The starting design was a 94-residue minibinder that lay with its first helix against a bacterial protein containing a solute-binding protein family 3/N-terminal domain. All structures and outcomes described here were computed, and none was measured.

Target sequence: MELMPKKGNGILYATLMLFVLLGMYGLRRCAVDNNHSSAEIRPSGADTIDVAIEYTPLVCYTYGDTLGGLHYDMLRDIASRHGLVVKFHPVTSFEKSLPLIHDSIVDLLVADLPMTAEFRQRYRFLEPVVVDRQVLVQLRDSVKGHGAVRNPLDLGGDTIWIAAGSSVESRIKSLGREIGDTIYVKSESDYGPEQLAIMTALGEIQGAVISRRVAQEIAGDYPQLDVVTEVSFNQFQSWISAHRYSALADSLDSWIKSYKGTPDYDNLLKRYGAF

Starting binder sequence: MSPLEYRKYDRKVMEEILKAKKAGKAPDSAVRKIAKMIYALPGSMMALKIEKLLAKKYGIKPGKYTLKDIIKLLKELLSDDSSGFSLNFSNFDD

Co-folded model of the target and the binder:
């Protein structure tokens, strides 16, 4: 799928295509075209890092005629601070990124990957770029009277909505077993977490379990919502180095950790409604 | 316009759709309001999804739809029990 629409103006698209081709020829003719002398990108140089990036709402997406995304912008900012030029290799799925890794075309994978024992053994997961939790979204005490749930163990008999495919379902079922009562789970396939929060705010559903980051951002526009009750432990979102042991991977770990302690990280999260 | 502003706009559109569905039968005024909101911001995720649906259902070329086309589509989607319309903001492919 093209990042730019192909509709409307054939001359414009031909011009853009020519520009891309000229840029590619320029890169090929540059003394650094292959970086064959060192695939390892050092933190202090004006080196290029090759990144496979997945087109998903969590990572990278198109909005209007702009390209954005929390992970996309974060990597660009970190790389810029450390003199790295990022060359993106867009992929539409994780499976399509594997040849790029195995053929040593990319140094880094930015995608929403399952964290399995097999992947942890094969690939290096870097310092998490985002840590999140799942929270209960419900109407505030002042709207419901005094019925807001503060302890997840008090959810017995309640109906809780989740987005289809959410990993939190197993957590909710475990809570039900712990309290000896049923927590009724409704799995929604047509609406995402933001819509579930809006449905809660409108009184259409009793409550939902969604990302804390999403819930906190939405609560700013829906003051009737209570979003403080945590349901899960930490959930980590990490980038993957193509090589388990590399100076680039070590540098990225350090740079991510340092970046997370800056106001710019906080501002980036706010920009995407994540804090 | 920032990514968060686009997202907030799409949320407002979604809220109006949810309110219209709650009424059981969306009144014409609600359909027109929603259609105007979608038409006003062509680069929004909702507008892009609507554009794809208009091409699929009515054969209308991208960029060639009118406000009336959106109203017609929304009347079908909001007055029909069909679940063929996806409103998930987190999904590029519907």
């Amino acid at each position: 799928m093209e990042l730019m629409p192909k509709k409307g103006n054939g001359i414009l698209y031909a011009t853009l295509m020519l520009f891309v081709l000229l840029g590619m020829y320029g890169l090929r003719r540059c003394a650094v075209d292959n970086n064959h002398s060192s695939a390892e990108i050092r933190p202090s140089g004006a080196d290029t890092i090759d990144v496979a990036i997945e087109y998903t709402p969590l990572v990278c997406y198109t909005y209007g005629d702009t390209l954005g995304g929390l992970h996309y912008d974060m990597l660009r900012d970190i790389a810029s601070r450390h003199g790295l030029v990022v060359k993106f290799h867009p992929v539409t799925s994780f499976e399509k990124s594997l040849p790029l890794i195995h053929d040593s075309i990319v140094d880094l994978l930015v995608a929403d990957l399952p964290m399995t024992a097999e992947f942890r053994q094969r690939y290096r997961f870097l310092e998490p770029v985002v840590v999140d939790r799942q929270v209960l979204v419900q109407l505030r005490d002042s709207v419901k009277g005094h019925g807001a749930v503060r302890n997840p163990l008090d959810l017995g008999g309640d109906t809780i909505w989740i987005a289809a495919g959410s990993s939190v379902e197993s957590r909710i079922k475990s809570l039900g077993r712990e309290i000896g009562d049923t927590i009724y789970v409704k799995s929604e396939s047509d609406y995402g977490p933001e819509q579930l929060a809006i449905m809660t705010a409108l009184g259409e559903i009793q409550g939902a379990v969604i990302s804390r980051r999403v819930a906190q951002e939405i609560a700013g526009d829906y003051p009737q919502l209570d979003v403080v009750t945590e349901v899960s432990f930490n959930q980590f979102q990490s980038w993957i180095s193509a090589h388990r042991y590399s100076a680039l991977a070590d540098s990225l770990d350090s740079w991510i950790k340092s970046y997370k302690g800056t106001p710019d990280y906080d501002n980036l999260l706010k920009r995407y409604g994540a804090f | 316009m920032s990514p968060l502003e686009y997202r907030k706009y799409d949320r407002k559109v979604m809220e109006e759709i949810l309110k219209a569905k709650k009424a059981g039968k969306a009144p014409d005024s609600a359909v027109r309001k929603i259609a105007k909101m979608i038409y006003a911001l062509p680069g929004s995720m909702m507008a892009l999804k609507i554009e794809k649906l208009l091409a699929k259902k009515y054969g209308i070329k991208p960029g060639k739809y009118t406000l009336k086309d959106i109203i017609k589509l929304l009347k079908e989607l909001l007055s029909d029990d069909s679940s063929g319309f996806s409103l998930n903001f987190s999904n590029f492919d519907d």

Along that helix, the binder's R7, K8 and R11 formed salt bridges with an acidic cluster on the target (E194, E217 and D221). Farther along, the binder's M14, E15, L18 and K19 covered a more hydrophobic patch of target residues Y191, I198, M199, L202 and Y222. A middle loop made a backbone hydrogen bond with the target's G64, and the C-terminal tail reached the target's Y191, Q195 and Y55. This design was the initial baseline, meaning the best so far, from which each candidate was made and against which it was judged.

The first candidate changed L to K at position 4 and E to M at position 15, and was computed to be strongly unfavorable. L4 had rested against the target's E217, while E15 had touched the target's I198 and hydrogen-bonded to its Y222. The candidate could not be placed reliably, leaving no new contacts to interpret. Methionine cannot reproduce a carboxylate's hydrogen bonding, but either mutation could have been responsible.

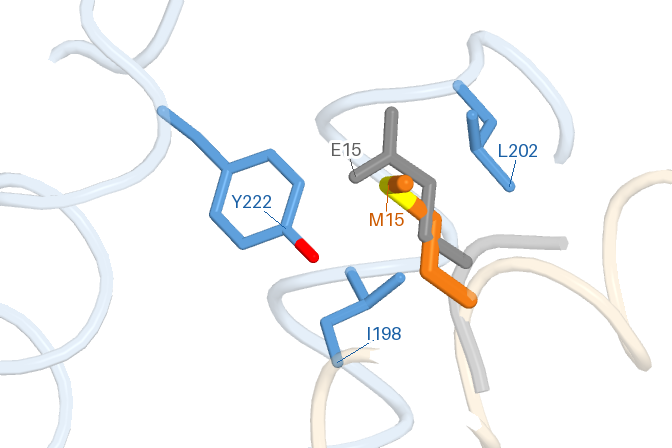
E to M at position 15 near target I198, L202 and Y222, with the old side chain gray, the new one orange and the target's residues blue. In every panel, a dashed line is a polar contact in that particular model; the text follows the consensus of the predictions, so the two can differ.

Next came Y to K at position 6 with F to T at position 92, a pair computed to be unfavorable. The binder's Y6 had leaned on the target's Y63, and its F92 on the target's Y55. Both mutations removed a ring from an aromatic pairing, although the predicted pose was too uncertain to show whether either loss mattered.

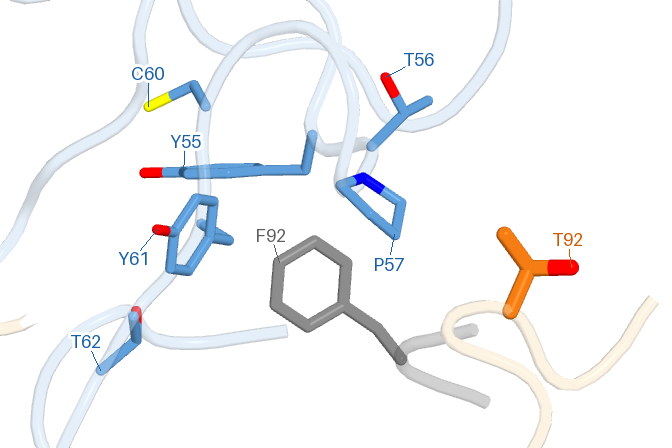
F to T at position 92, overlaid on the baseline pose near target Y55, T56 and P57.

G to Q at position 63 and L to N at position 87 were together computed to be unfavorable. The binder's G63 had no consistent target contact, whereas its L87 had lain against the target's Y191. No dependable pose emerged. Polar asparagine may have suited that ring less well than leucine, or the binder's loop may have needed glycine's flexibility.

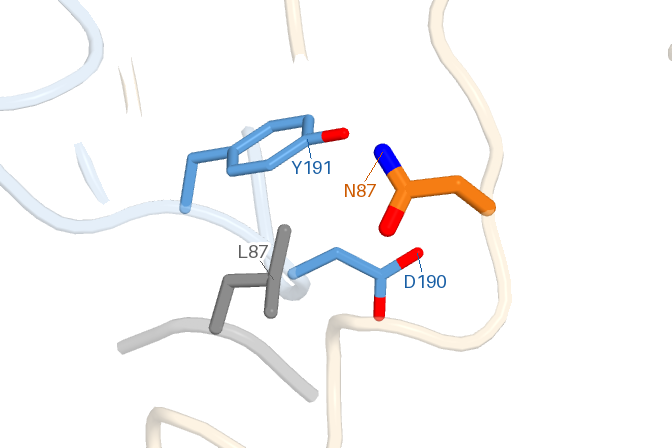
L to N at position 87, overlaid on the baseline pose beside target D190 and Y191.

Changing Y to G at position 6 and F to M at position 89 was computed to be strongly favorable. Position 6 gave up its contact with the target's Y63, and M89 only grazed the target's Q195, which F89 had pressed against. The pose shifted: the binder's M1 reached the target's Y63, and its P3 left the target's Y272 for Y61 and T66. Removing bulk may have let the start of the helix settle against those strand residues, though neither mutation was tested alone. Both were carried into the new baseline.

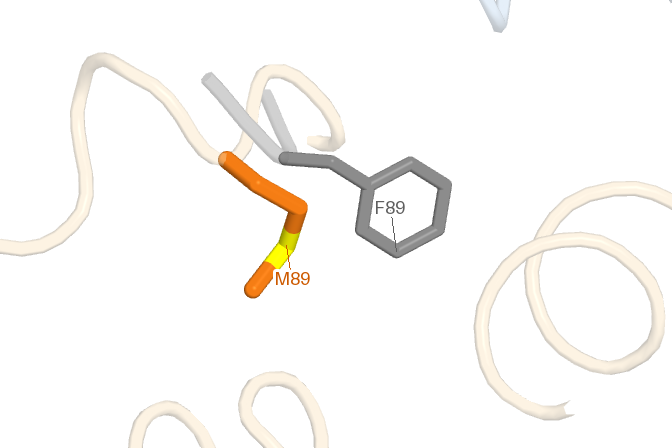
F to M at position 89, with the old binder overlaid on the new pose and no target residue near enough to draw.

A candidate with M to L at position 1 and L to F at position 41 was computed to be strongly unfavorable. Both positions touched the target's Y63 before and after, but the binder's P3 lost its contact with that ring. A branched leucine and a larger phenylalanine may have crowded the shared site. The binder's R7 even gained a salt bridge to the target's E217, so added contacts were no guarantee of improvement.

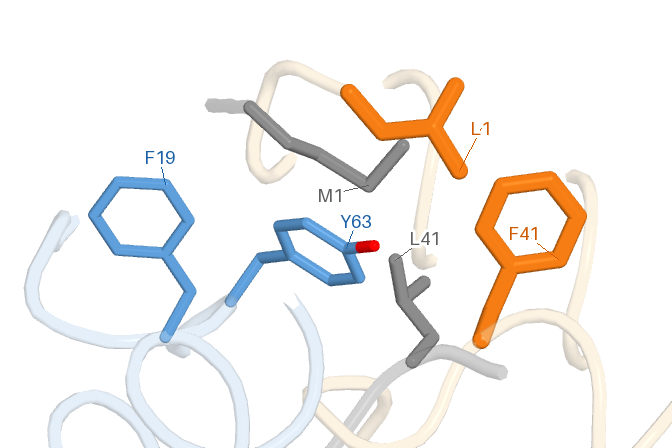
L to F at position 41 and M to L at position 1, with target F19 and Y63.

The single mutation L to K at position 18 was computed to be highly unfavorable. L18 had nestled against the target's I198 and M199, and with lysine the binder had no trustworthy placement. The likely reason was the cost of bringing a charged group into a hydrophobic contact, where it would shed water with little compensation.

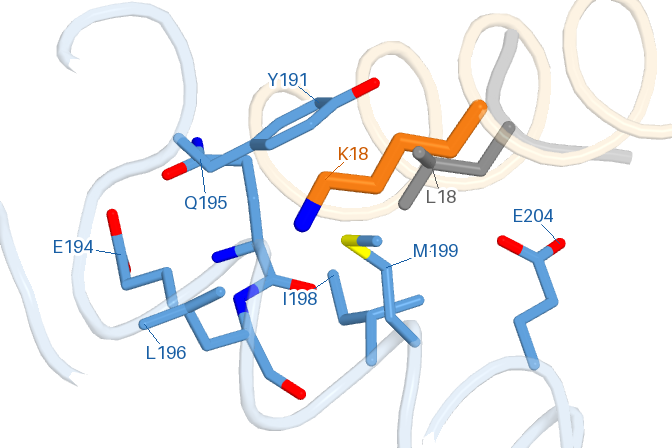
L to K at position 18, overlaid on the baseline pose near target Y191, Q195, I198 and M199.

In the tail, S to T at position 86 with S to A at position 90 was computed to be unfavorable. T86 kept serine's contact with the target's D190, and A90, like S90, merely brushed the target around Y55. The clearer losses were next door: the binder's N88 lost its backbone hydrogen bond to the target's D190 and its contact with Y191, and the binder's N91 lost a hydrogen bond to the target's S189 backbone. These modest substitutions may have disturbed the tail's alignment.

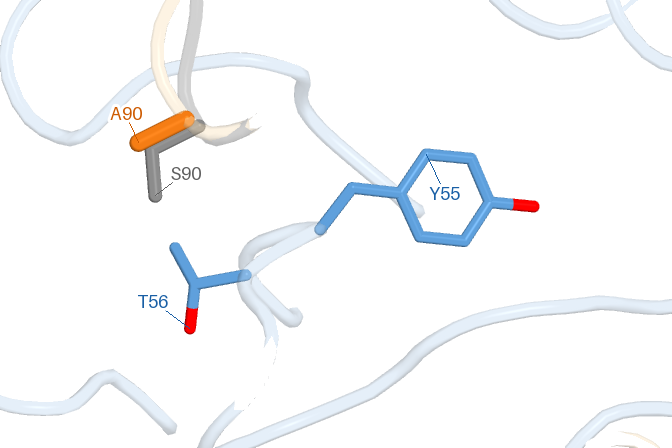
S to A at position 90 near target Y55 and T56, with the old binder overlaid on the new pose.

K to S at position 22, made alone, was computed to be favorable. The lysine had lain against the target's E204 without forming a salt bridge, whereas serine hydrogen-bonded to it. The binder's R11 also regained contact with the target's I198. A short, well-placed hydroxyl apparently served better than a long, flexible chain of complementary charge. S22 joined the baseline.

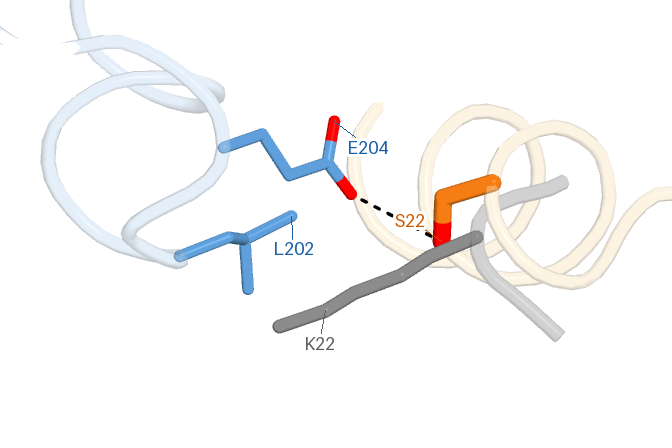
K to S at position 22, beside target L202 and E204.

The pairing of F to Y at position 85 with D to I at position 93 was computed to be markedly unfavorable. Position 85 lost its faint contact with the target's D190. I93 touched the target's Y55 and T92 but could not keep aspartate's salt bridge with the target's K96. The pose moved, and the binder's S86 and L87 lost their hold on the target's D190, again suggesting that the tail's alignment mattered.

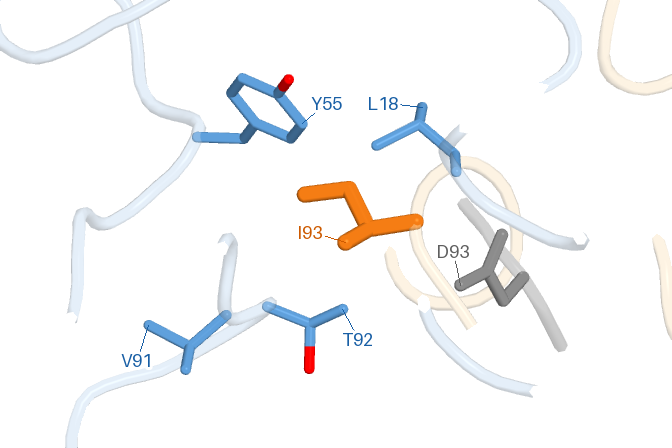
D to I at position 93 near target Y55, V91 and T92, with the old binder overlaid on the new pose.

For G to V at position 43, the computed effect was large and unfavorable. G43 had made the backbone hydrogen bond with the target's G64. In a shifted pose, valine instead touched the target's F19 and V20, while the binder's P3 and R7 lost contacts with the target's L67 and Y61, respectively. The close backbone approach probably depended on glycine's small size or unusual range of backbone angles.

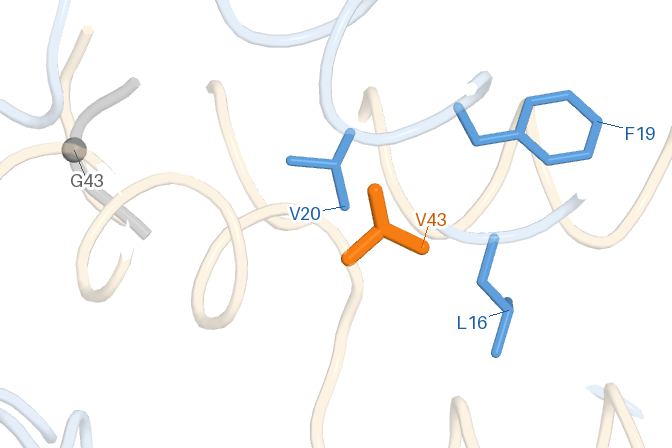
G to V at position 43 near target L16, F19 and V20, with the old binder overlaid on the new pose.

E to A at position 15 was computed to be unfavorable on its own. Glutamate had touched the target's I198, L202 and Y222 and hydrogen-bonded to the tyrosine, while alanine reached only I198. The binder's R11 also lost contact with that isoleucine. The shorter side chain seemed to leave the patch less well covered.

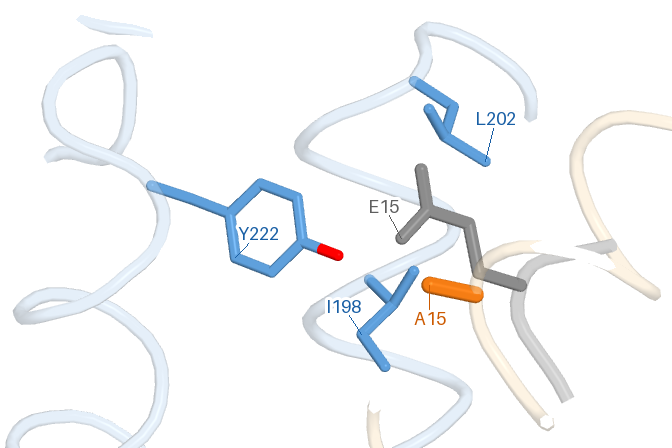
E to A at position 15, facing target I198, L202 and Y222.

Combining R to I at position 11 with E to A at position 15 was computed to be favorable. R11 had formed salt bridges with the target's E194, E217 and D221 and touched its I198 and I218. I11 kept only the I218 contact, A15 again touched I198, and the binder's R7 gained contact with the target's E194. This candidate differed from the previous one only at position 11, so isoleucine deserved the credit, at least alongside A15. Perhaps a compact hydrophobic side chain suited the target's I218 better, while R7 supplied enough positive charge. Both mutations entered the baseline.

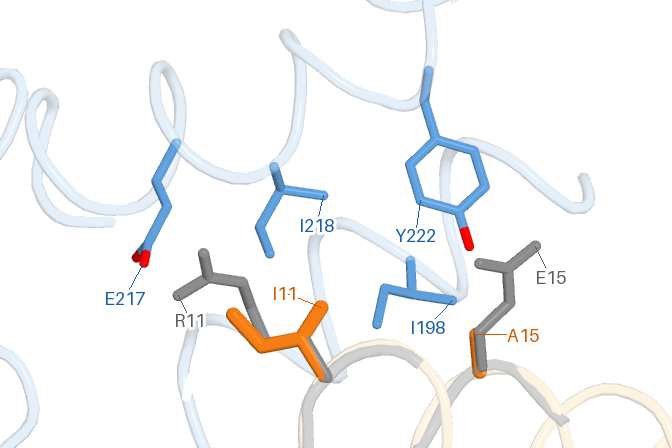
R to I at position 11 and E to A at position 15 near target I198, E217, I218 and Y222, with the old binder overlaid on the new pose.

P to R at position 62 was computed to be strongly unfavorable. Neither side chain contacted the target consistently, so direct contacts did not explain the result. The pose nevertheless shifted, costing the binder its G43 hydrogen bond to the target's G64 and its M45 contact with the target's T62. Proline may have helped hold the binder's own fold in shape.

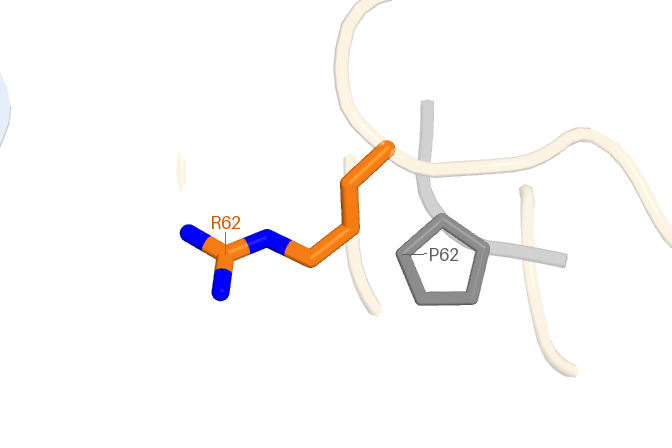
P to R at position 62, with the old binder overlaid on the new pose and no target residue near enough to draw.

I to R at position 11, together with S to N at position 44, was computed to be very unfavorable. Arginine kept the contact with the target's I218 and restored salt bridges with its E194 and E217. Position 44 left the target's Y63 for T62, and the binder adopted a different pose. The result was consistent with a preference for isoleucine at position 11, but N44 could also have caused it.

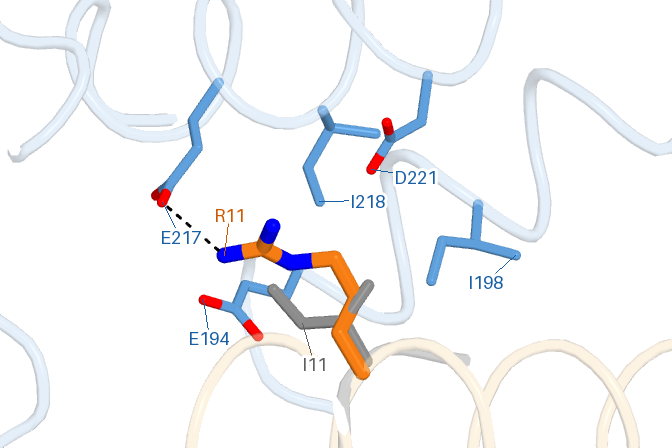
I to R at position 11, among target E194, I198, E217, I218 and D221.

The best design overall therefore carried Y to G at position 6, R to I at position 11, E to A at position 15, K to S at position 22 and F to M at position 89. It was computed to be far more favorable than the start, with a confidently predicted interface.

Final binder sequence: MSPLEGRKYDIKVMAEILKAKSAGKAPDSAVRKIAKMIYALPGSMMALKIEKLLAKKYGIKPGKYTLKDIIKLLKELLSDDSSGFSLNMSNFDD

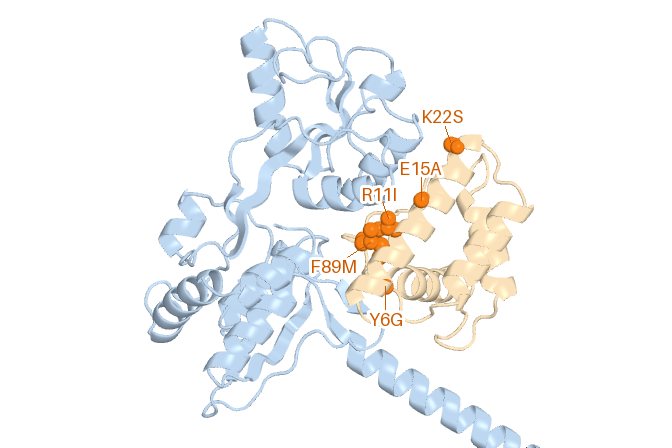
The final complex, with the target pale blue, the binder pale orange and the side chains that differ from the start as orange spheres.

Taken together, the predictions favored a first helix that matched the target's chemistry along its length. Binder P3 sat against the target's Y61 to G68 region, R7 supplied positive charge for the target's E194 and E217, and hydrophobic I11 and L18 met the target's I218 and its I198 and M199. A small hydrogen-bonding side chain at binder position 22 suited the target's E204, while alanine at position 15 succeeded only alongside I11. Beyond the helix, the favored design had glycine at position 43 against the target's G64, M1 and L41 around the target's Y63, and a tail whose L87 and N88 paired with the target's D190 backbone while F92 met the target's Y55. The predictions argued against charge at binder position 18, valine at position 43, arginine in place of P62 and, less certainly, crowding around the target's Y63 or pulling the tail away from its D190.